Mutations in a nanobody directed at a Vibrio Hpt domain-containing protein

Target, an Hpt domain-containing protein from Vibrio (possibly a single domain of it): MSSQSLPILDHTVLERIIEDTGREVLPLLFESYRAESSDWMNTINQAIVDKDTEQLEFGVHSLASTSLSLGVLALGHTARKIEHLCLAGKLDEAVTHHQHLVGLLHSSHQALEQFSNELGSDT

Starting nanobody, numbered sequentially rather than by an antibody scheme: QVQLQESGGGLVQAGGSLRLSCAASGIFDFLNIMAWYRQTPGKQRERIAIIILKTLKSYVDSVKGRFTISRDDAKNTMYLQMNSLIPEDTAVYYCNLLQFEDMSYEGFWGRGTQVTVSS

All structures and binding outcomes described here were computed, and none was measured.

1. In silico, the affinity of the I50L+T55M+Y105K mutant declined relative to the starting sequence, which remained the parent. Binder Tyr105, in CDR3, had rested against target Arg16 and hydrogen-bonded to Asp20, whereas the two CDR2 residues had made little contact. The mutant could not be placed reliably, so loss of the ring was only a plausible cause.

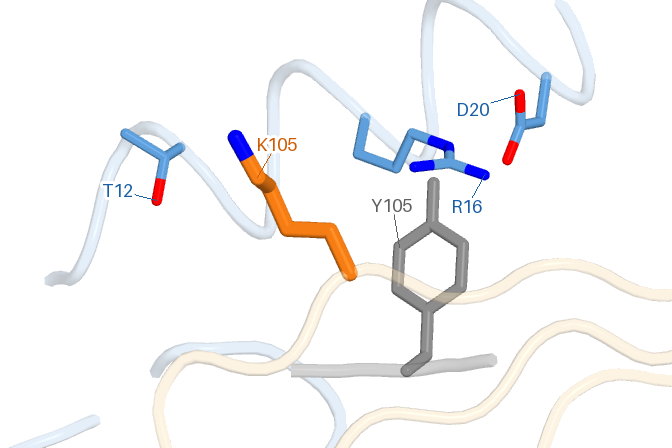
Y105K beside target Thr12, Arg16 and Asp20, with the old side chain gray, the new one orange and target residues blue. Dashes in these pictures mark polar contacts in a single prediction; the discussion ignores those that don't recur across predictions.

2. For the I33L+L56V+M103F mutant, predicted affinity stayed about level, and the parent sequence was kept. In CDR2, the shorter Val56 held target Leu28 but lost Ser32. In CDR3, Phe103 retained target Leu73 and exchanged Asp10 and Gly71 for His77. Binder position 33 still lacked a stable contact, while binder Phe30 reached target Ser62. These gains and losses may have balanced.

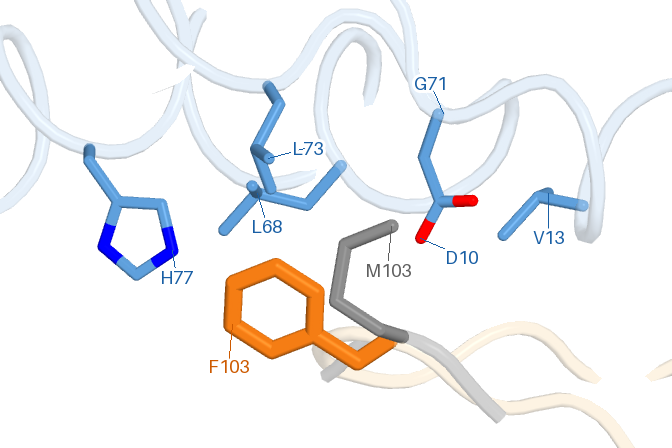
M103F among target Asp10, Gly71, Leu73 and His77.

3. In the F100H+Y105E mutant, modelled recognition of the target was poorer than in the parent sequence, which was retained. Binder Phe100, in CDR3, had lain against target Ile17 and Ser69. No dependable complex emerged, but histidine would offer target Ile17 a more polar partner, and binder Glu105 could repel target Asp20.

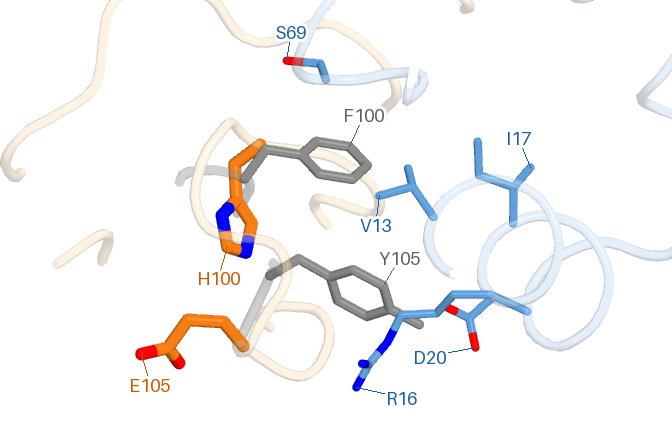
F100H+Y105E with target Arg16, Ile17, Asp20 and Ser69.

4. In silico, the affinity of the F30S+Y105H mutant improved greatly, and it became the parent sequence. Binder His105 preserved the tyrosine's contact with target Arg16 and its hydrogen bond to Asp20, and also reached Ile17. The smaller ring may have fitted this helix better. Binder position 30, in CDR1, made no lasting contact before or after, although its contribution could not be excluded.

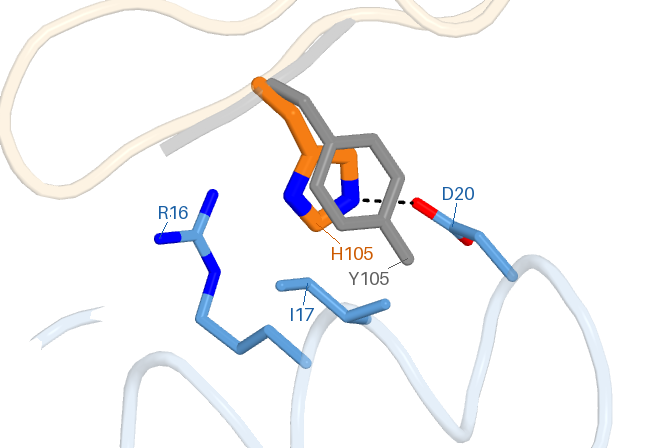
Y105H with target Arg16, Ile17 and Asp20, the old binder superposed on the new pose.

5. For the T55H+D102V mutant, predicted affinity fell sharply, and neither mutation was kept. Binder Asp102, in CDR3, had contacted target Leu68 and formed a salt bridge with Arg80. Valine did neither, and neighbouring binder Met103 lost target Gly71 and Leu73. Since binder His55 only grazed target Glu36, disruption of CDR3 seemed the likelier cause.

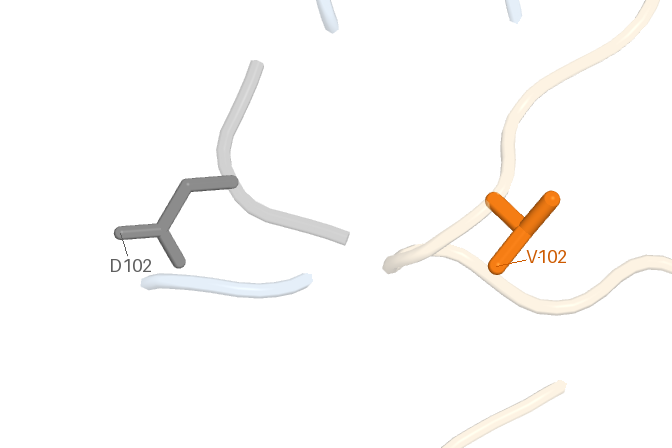
D102V, the old binder superposed on the new pose, with no target residue near enough to draw.

6. In the K54R+E101S mutant, modelled recognition improved over the parent sequence, and both mutations were carried forward. Binder position 54, in CDR2, lost its backbone hydrogen bond to target Glu36 and had no stable contact in this model. In CDR3, Ser101 brushed target Leu68 and Ser69, where glutamate had brushed only Ser69. The contacts did not explain the gain.

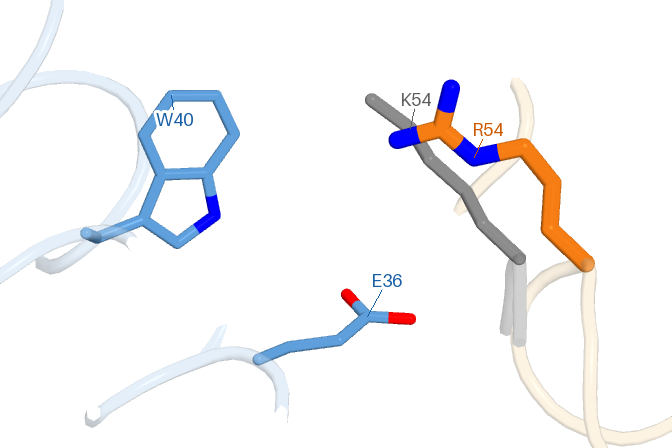
K54R near target Glu36 and Trp40.

7. In silico, the affinity of the I50V+S58N+D102W mutant declined steeply, leaving the parent sequence unchanged. Binder Val50 no longer reached target Val25, and binder Trp102 kept target Leu68 but forfeited the Arg80 salt bridge. Binder Met103 also lost target Val13. These losses apparently outweighed a closer contact between binder Asn58 and target Leu28 and a new hydrogen bond from the binder's Ile52 backbone to target Ser32.

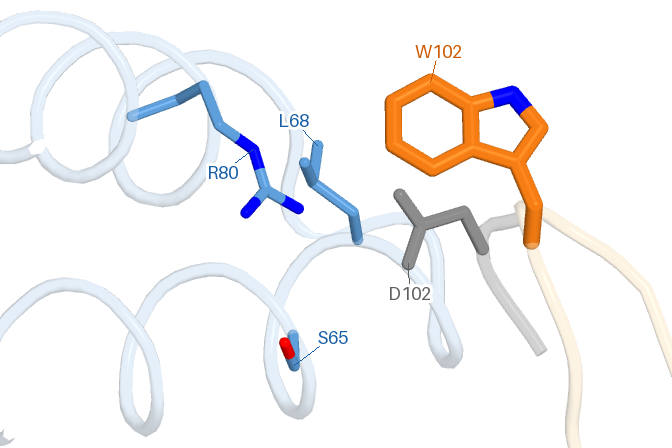
D102W with target Ser65, Leu68 and Arg80.

8. For the I50M mutant, predicted affinity rose, and the mutation entered the parent sequence. Binder Met50, in CDR2, lay against target Val25 as isoleucine had, and the backbone of binder Ile52 gained a hydrogen bond to target Ser32. The longer, flexible side chain may have let CDR2 settle against this helix without giving up its hydrophobic contact.

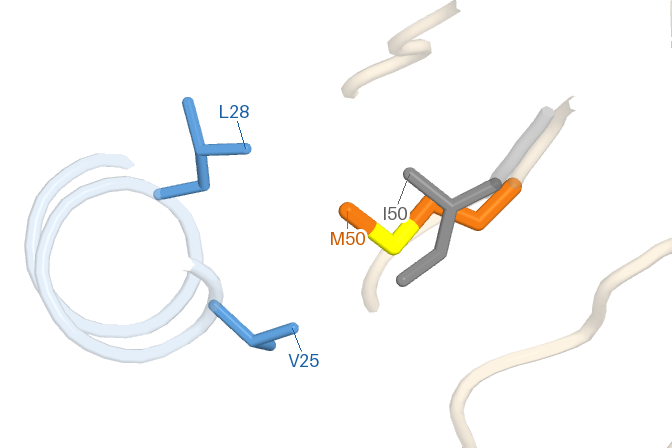
I50M beside target Val25 and Leu28.

9. In the I52R mutant, modelled recognition was far poorer than in the parent sequence, and isoleucine was retained. Binder Arg52 kept target Leu28 and Leu29, hydrogen-bonded to Ser32 and formed a salt bridge with Glu36. However, adjacent binder Leu53 lost target Leu29, Ser32 and Glu36. The long, charged side chain probably displaced its neighbour, at a cost that the salt bridge and added contacts elsewhere did not repay.

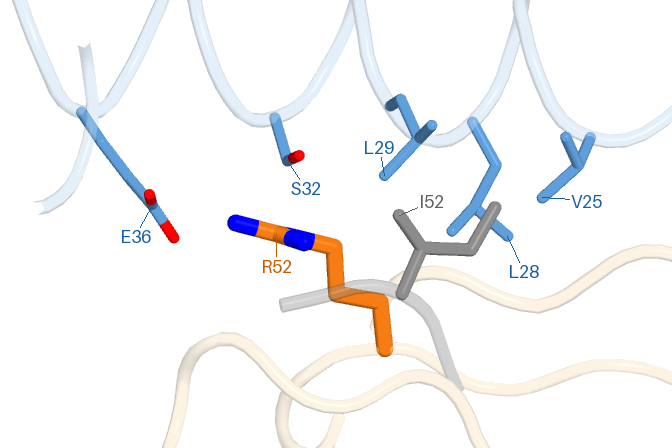
I52R with target Leu28, Leu29, Ser32 and Glu36.

10. In silico, the affinity of the I33L mutant declined, and the parent sequence stood. Binder Ile33, in CDR1, had lightly touched target Thr21, Val25 and Leu29. Leucine lost the last of these, while the backbone of binder Met103 gained a hydrogen bond to target Arg16. Such small changes did not clearly account for the decline.

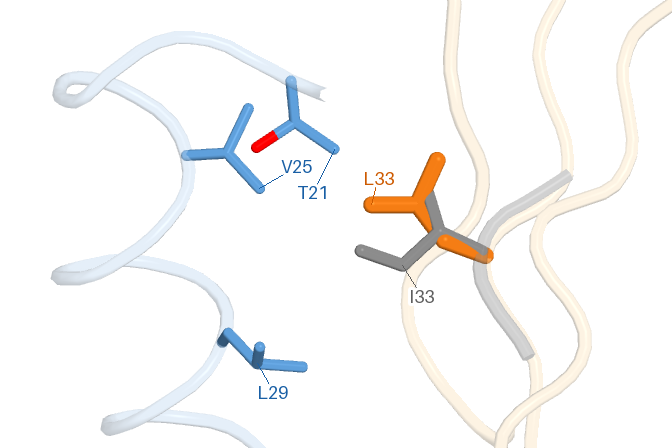
I33L near target Thr21, Val25 and Leu29.

11. For the L53W+M103Y mutant, predicted affinity stayed roughly level, and the mutations were not adopted. Binder Trp53 added target Tyr33, Thr66 and Leu70 to the leucine's contacts. Binder Tyr103 gained hydrogen bonds to target Arg16 and His77 but lost Asp10, Val13 and Gly71. The parent's CDR2 backbone hydrogen bonds to target Ser32 and Glu36 also disappeared, perhaps offsetting the tryptophan's broader reach.

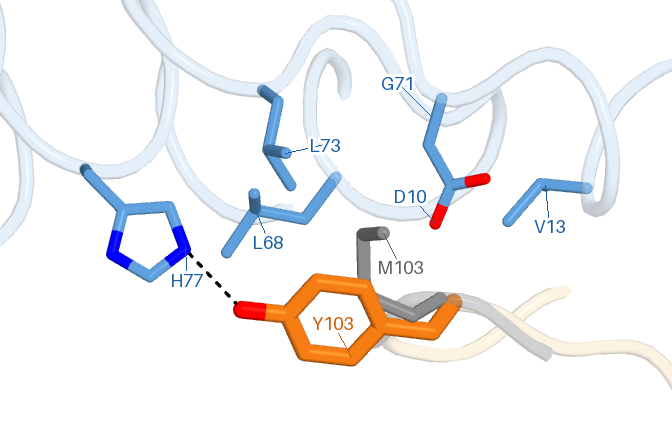
M103Y among target Asp10, Val13, Leu68, Leu73 and His77.

12. In the L56V+D102E mutant, modelled recognition was much poorer, and the parent sequence was kept. Binder Val56 retained target Leu28, Glu31 and Ser32. Binder Glu102 retained target Leu68 and the Arg80 salt bridge, adding a backbone hydrogen bond to Ser69. Among mixed changes elsewhere, binder Leu53 and Phe100 lost target Leu29 and Ser69, respectively. The longer acid may have shifted the interface, but contacts at the mutated sites gave no explanation.

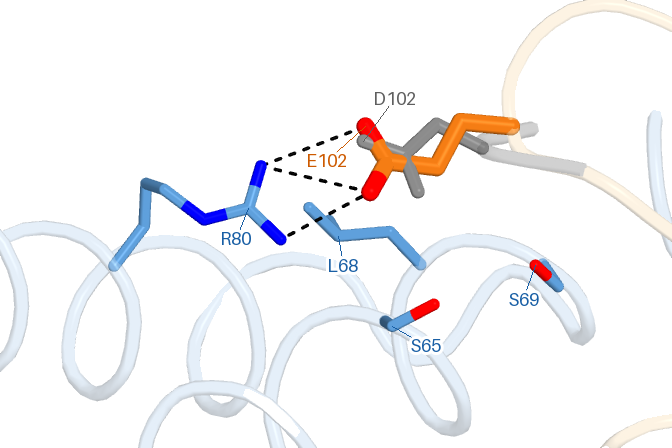
D102E with target Leu68, Ser69 and Arg80.

13. In silico, the affinity of the I52Q+H105Y mutant dropped far below that of the parent sequence, which was retained. No trustworthy binding geometry was obtained. Glutamine introduced a long polar side chain where binder Ile52 had met target Leu28 and Leu29, and tyrosine reversed the earlier change beside target Ile17 and Asp20. Either could have been responsible.

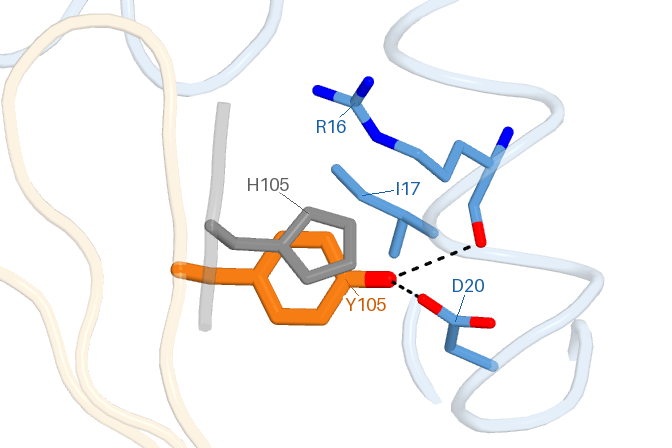
H105Y with target Arg16, Ile17 and Asp20.

14. For the L53W+L56V mutant, predicted affinity remained about level, and the parent sequence was unchanged. Binder Trp53 again extended to target Tyr33, Thr66 and Leu70. Binder Val56 kept only target Leu28, and the backbone of binder Arg54 lost the hydrogen bond to target Glu36 seen in the parent. The added aromatic surface may merely have compensated for these losses.

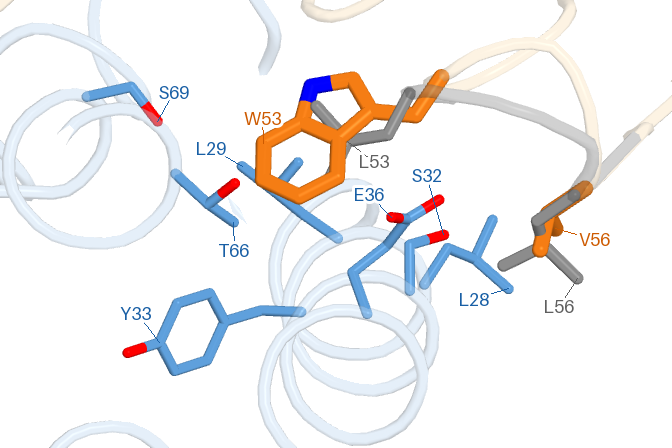
L53W+L56V with target Leu28, Leu29, Ser32, Tyr33, Glu36 and Thr66.

15. In the L53H+S58L mutant, modelled recognition was far poorer than in the parent sequence, and both mutations were discarded. Binder His53 lost target Leu29 and Ser32 and only skimmed Glu36, suggesting that this site needed a more hydrophobic side chain. Binder Leu58 engaged target Leu28 more fully, but binder Ile52 lost its hydrogen bond to target Ser32, and binder Leu31 moved from target Ser65 and Thr66 to Leu70.

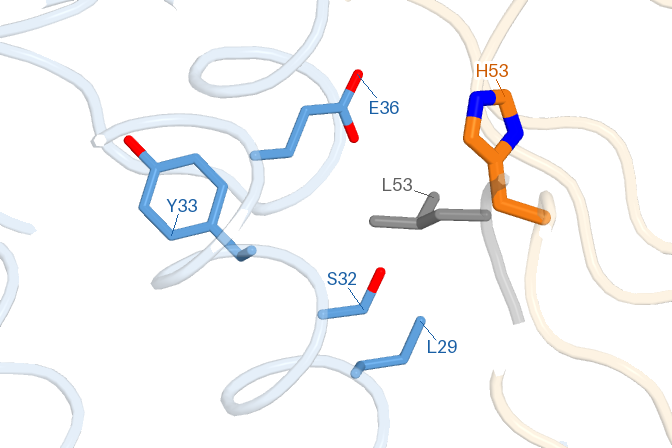
L53H with target Leu29, Ser32, Tyr33 and Glu36.

16. In silico, the affinity of the I33L+D102E+S104T mutant declined, so the parent sequence was kept. Binder Leu33 again lost its slight contact with target Leu29. Binder Glu102 preserved the contacts with target Leu68 and Arg80, and binder Thr104, like serine, only grazed target Ser69. The contacts explained little, although I33L alone had already lowered predicted affinity.

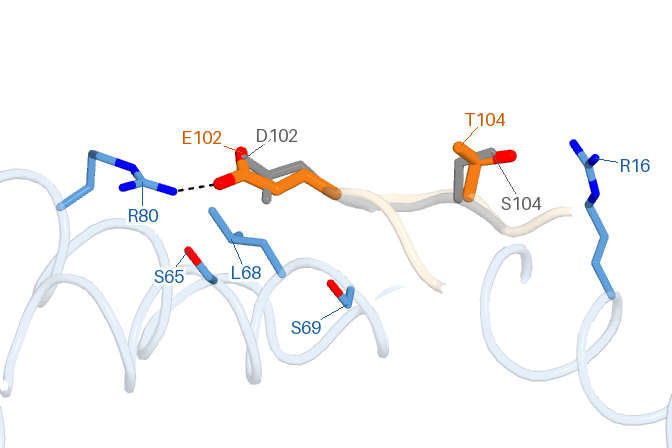
D102E+S104T with target Arg16, Leu68, Ser69 and Arg80.

17. For the I52T+L53W+L56V mutant, predicted affinity rose, and it became the parent sequence. Binder Thr52 kept target Leu28, released Leu29 and hydrogen-bonded to Ser32 through its side chain. Binder Trp53 covered target Leu29 and Ser32 and hydrogen-bonded to Glu36, while binder Val56 met target Leu28 and Glu31. Among other shifts, binder Ile33 and Met50 gained target Leu29 and Leu28, respectively, and binder Phe100 lost target Ser69. Because L53W+L56V had been neutral in the same parent, the gain pointed to I52T in this context. Its small side chain may have left the tryptophan room to settle.

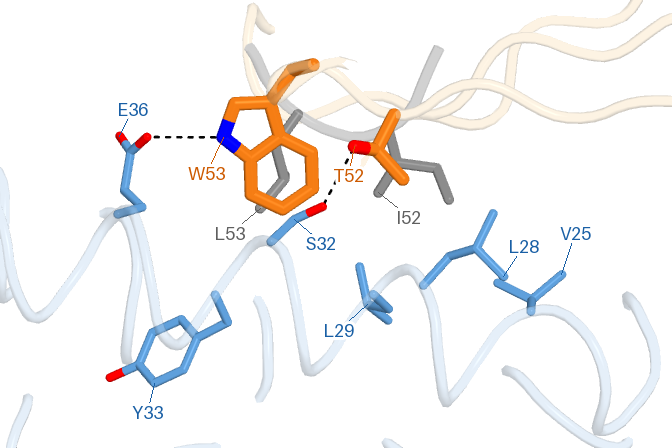
I52T+L53W with target Leu28, Leu29, Ser32 and Glu36.

18. In the S58G+S101A mutant, modelled recognition about equalled that of the parent sequence, which was retained. Binder Gly58 loosened the contact with target Leu28, and binder Ala101, like serine, scarcely reached target Ser69. Binder Met103 lost its main-chain hydrogen bond with target Leu68. Neither serine hydroxyl appeared essential.

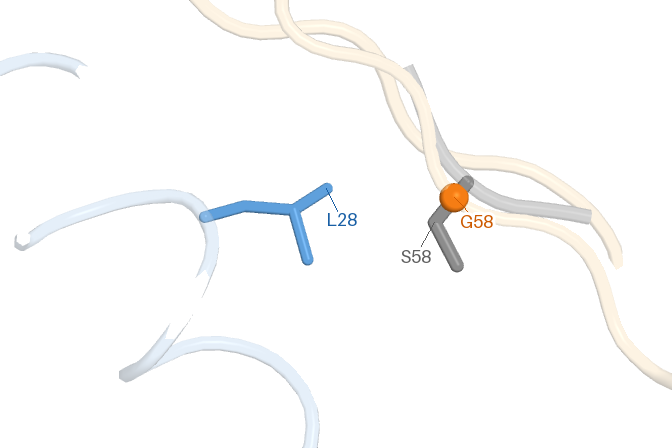
S58G beside target Leu28.

The best design was mutant 17, which carried F30S+I50M+I52T+L53W+K54R+L56V+E101S+Y105H. Its interface was modelled with confidence, and its predicted binding was far better than that of the starting nanobody.

Final sequence: QVQLQESGGGLVQAGGSLRLSCAASGIFDSLNIMAWYRQTPGKQRERIAMITWRTVKSYVDSVKGRFTISRDDAKNTMYLQMNSLIPEDTAVYYCNLLQFSDMSHEGFWGRGTQVTVSS

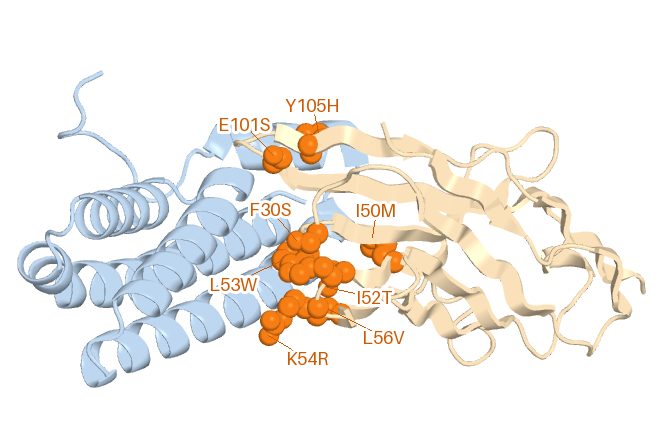
The final complex, with the target pale blue, the binder pale orange and side chains that differ from the start as orange spheres.

Overall, the predictions favored a CDR2 that laid hydrophobic side chains along the target helix bearing Val25, Leu28 and Leu29. Methionine suited binder position 50, and leucine or valine served at 56. Small, hydrogen-bonding Thr52 worked well beside bulky Trp53. Basic residues flanked this patch in the final model, where binder Arg54 formed salt bridges with target Glu36 and Asp39, and the unmutated framework Arg47 with target Glu24.

In CDR3, the favored design placed hydrophobic Phe100 against target Ile17, Leu29 and Leu70, flexible Met103 against target Val13 and Leu73, and the compact polar ring of His105 against target Arg16, Ile17 and Asp20. Aspartate appeared preferable at binder position 102, since every mutant replacing it fared worse. However, none changed it alone, and its salt bridge was not among the final contacts.

The predictions disfavored arginine at binder position 52 and leucine at 33. On the weaker evidence of combined mutations, they also disfavored glutamine at 52, histidine at 53 or 100, and lysine or glutamate at 105.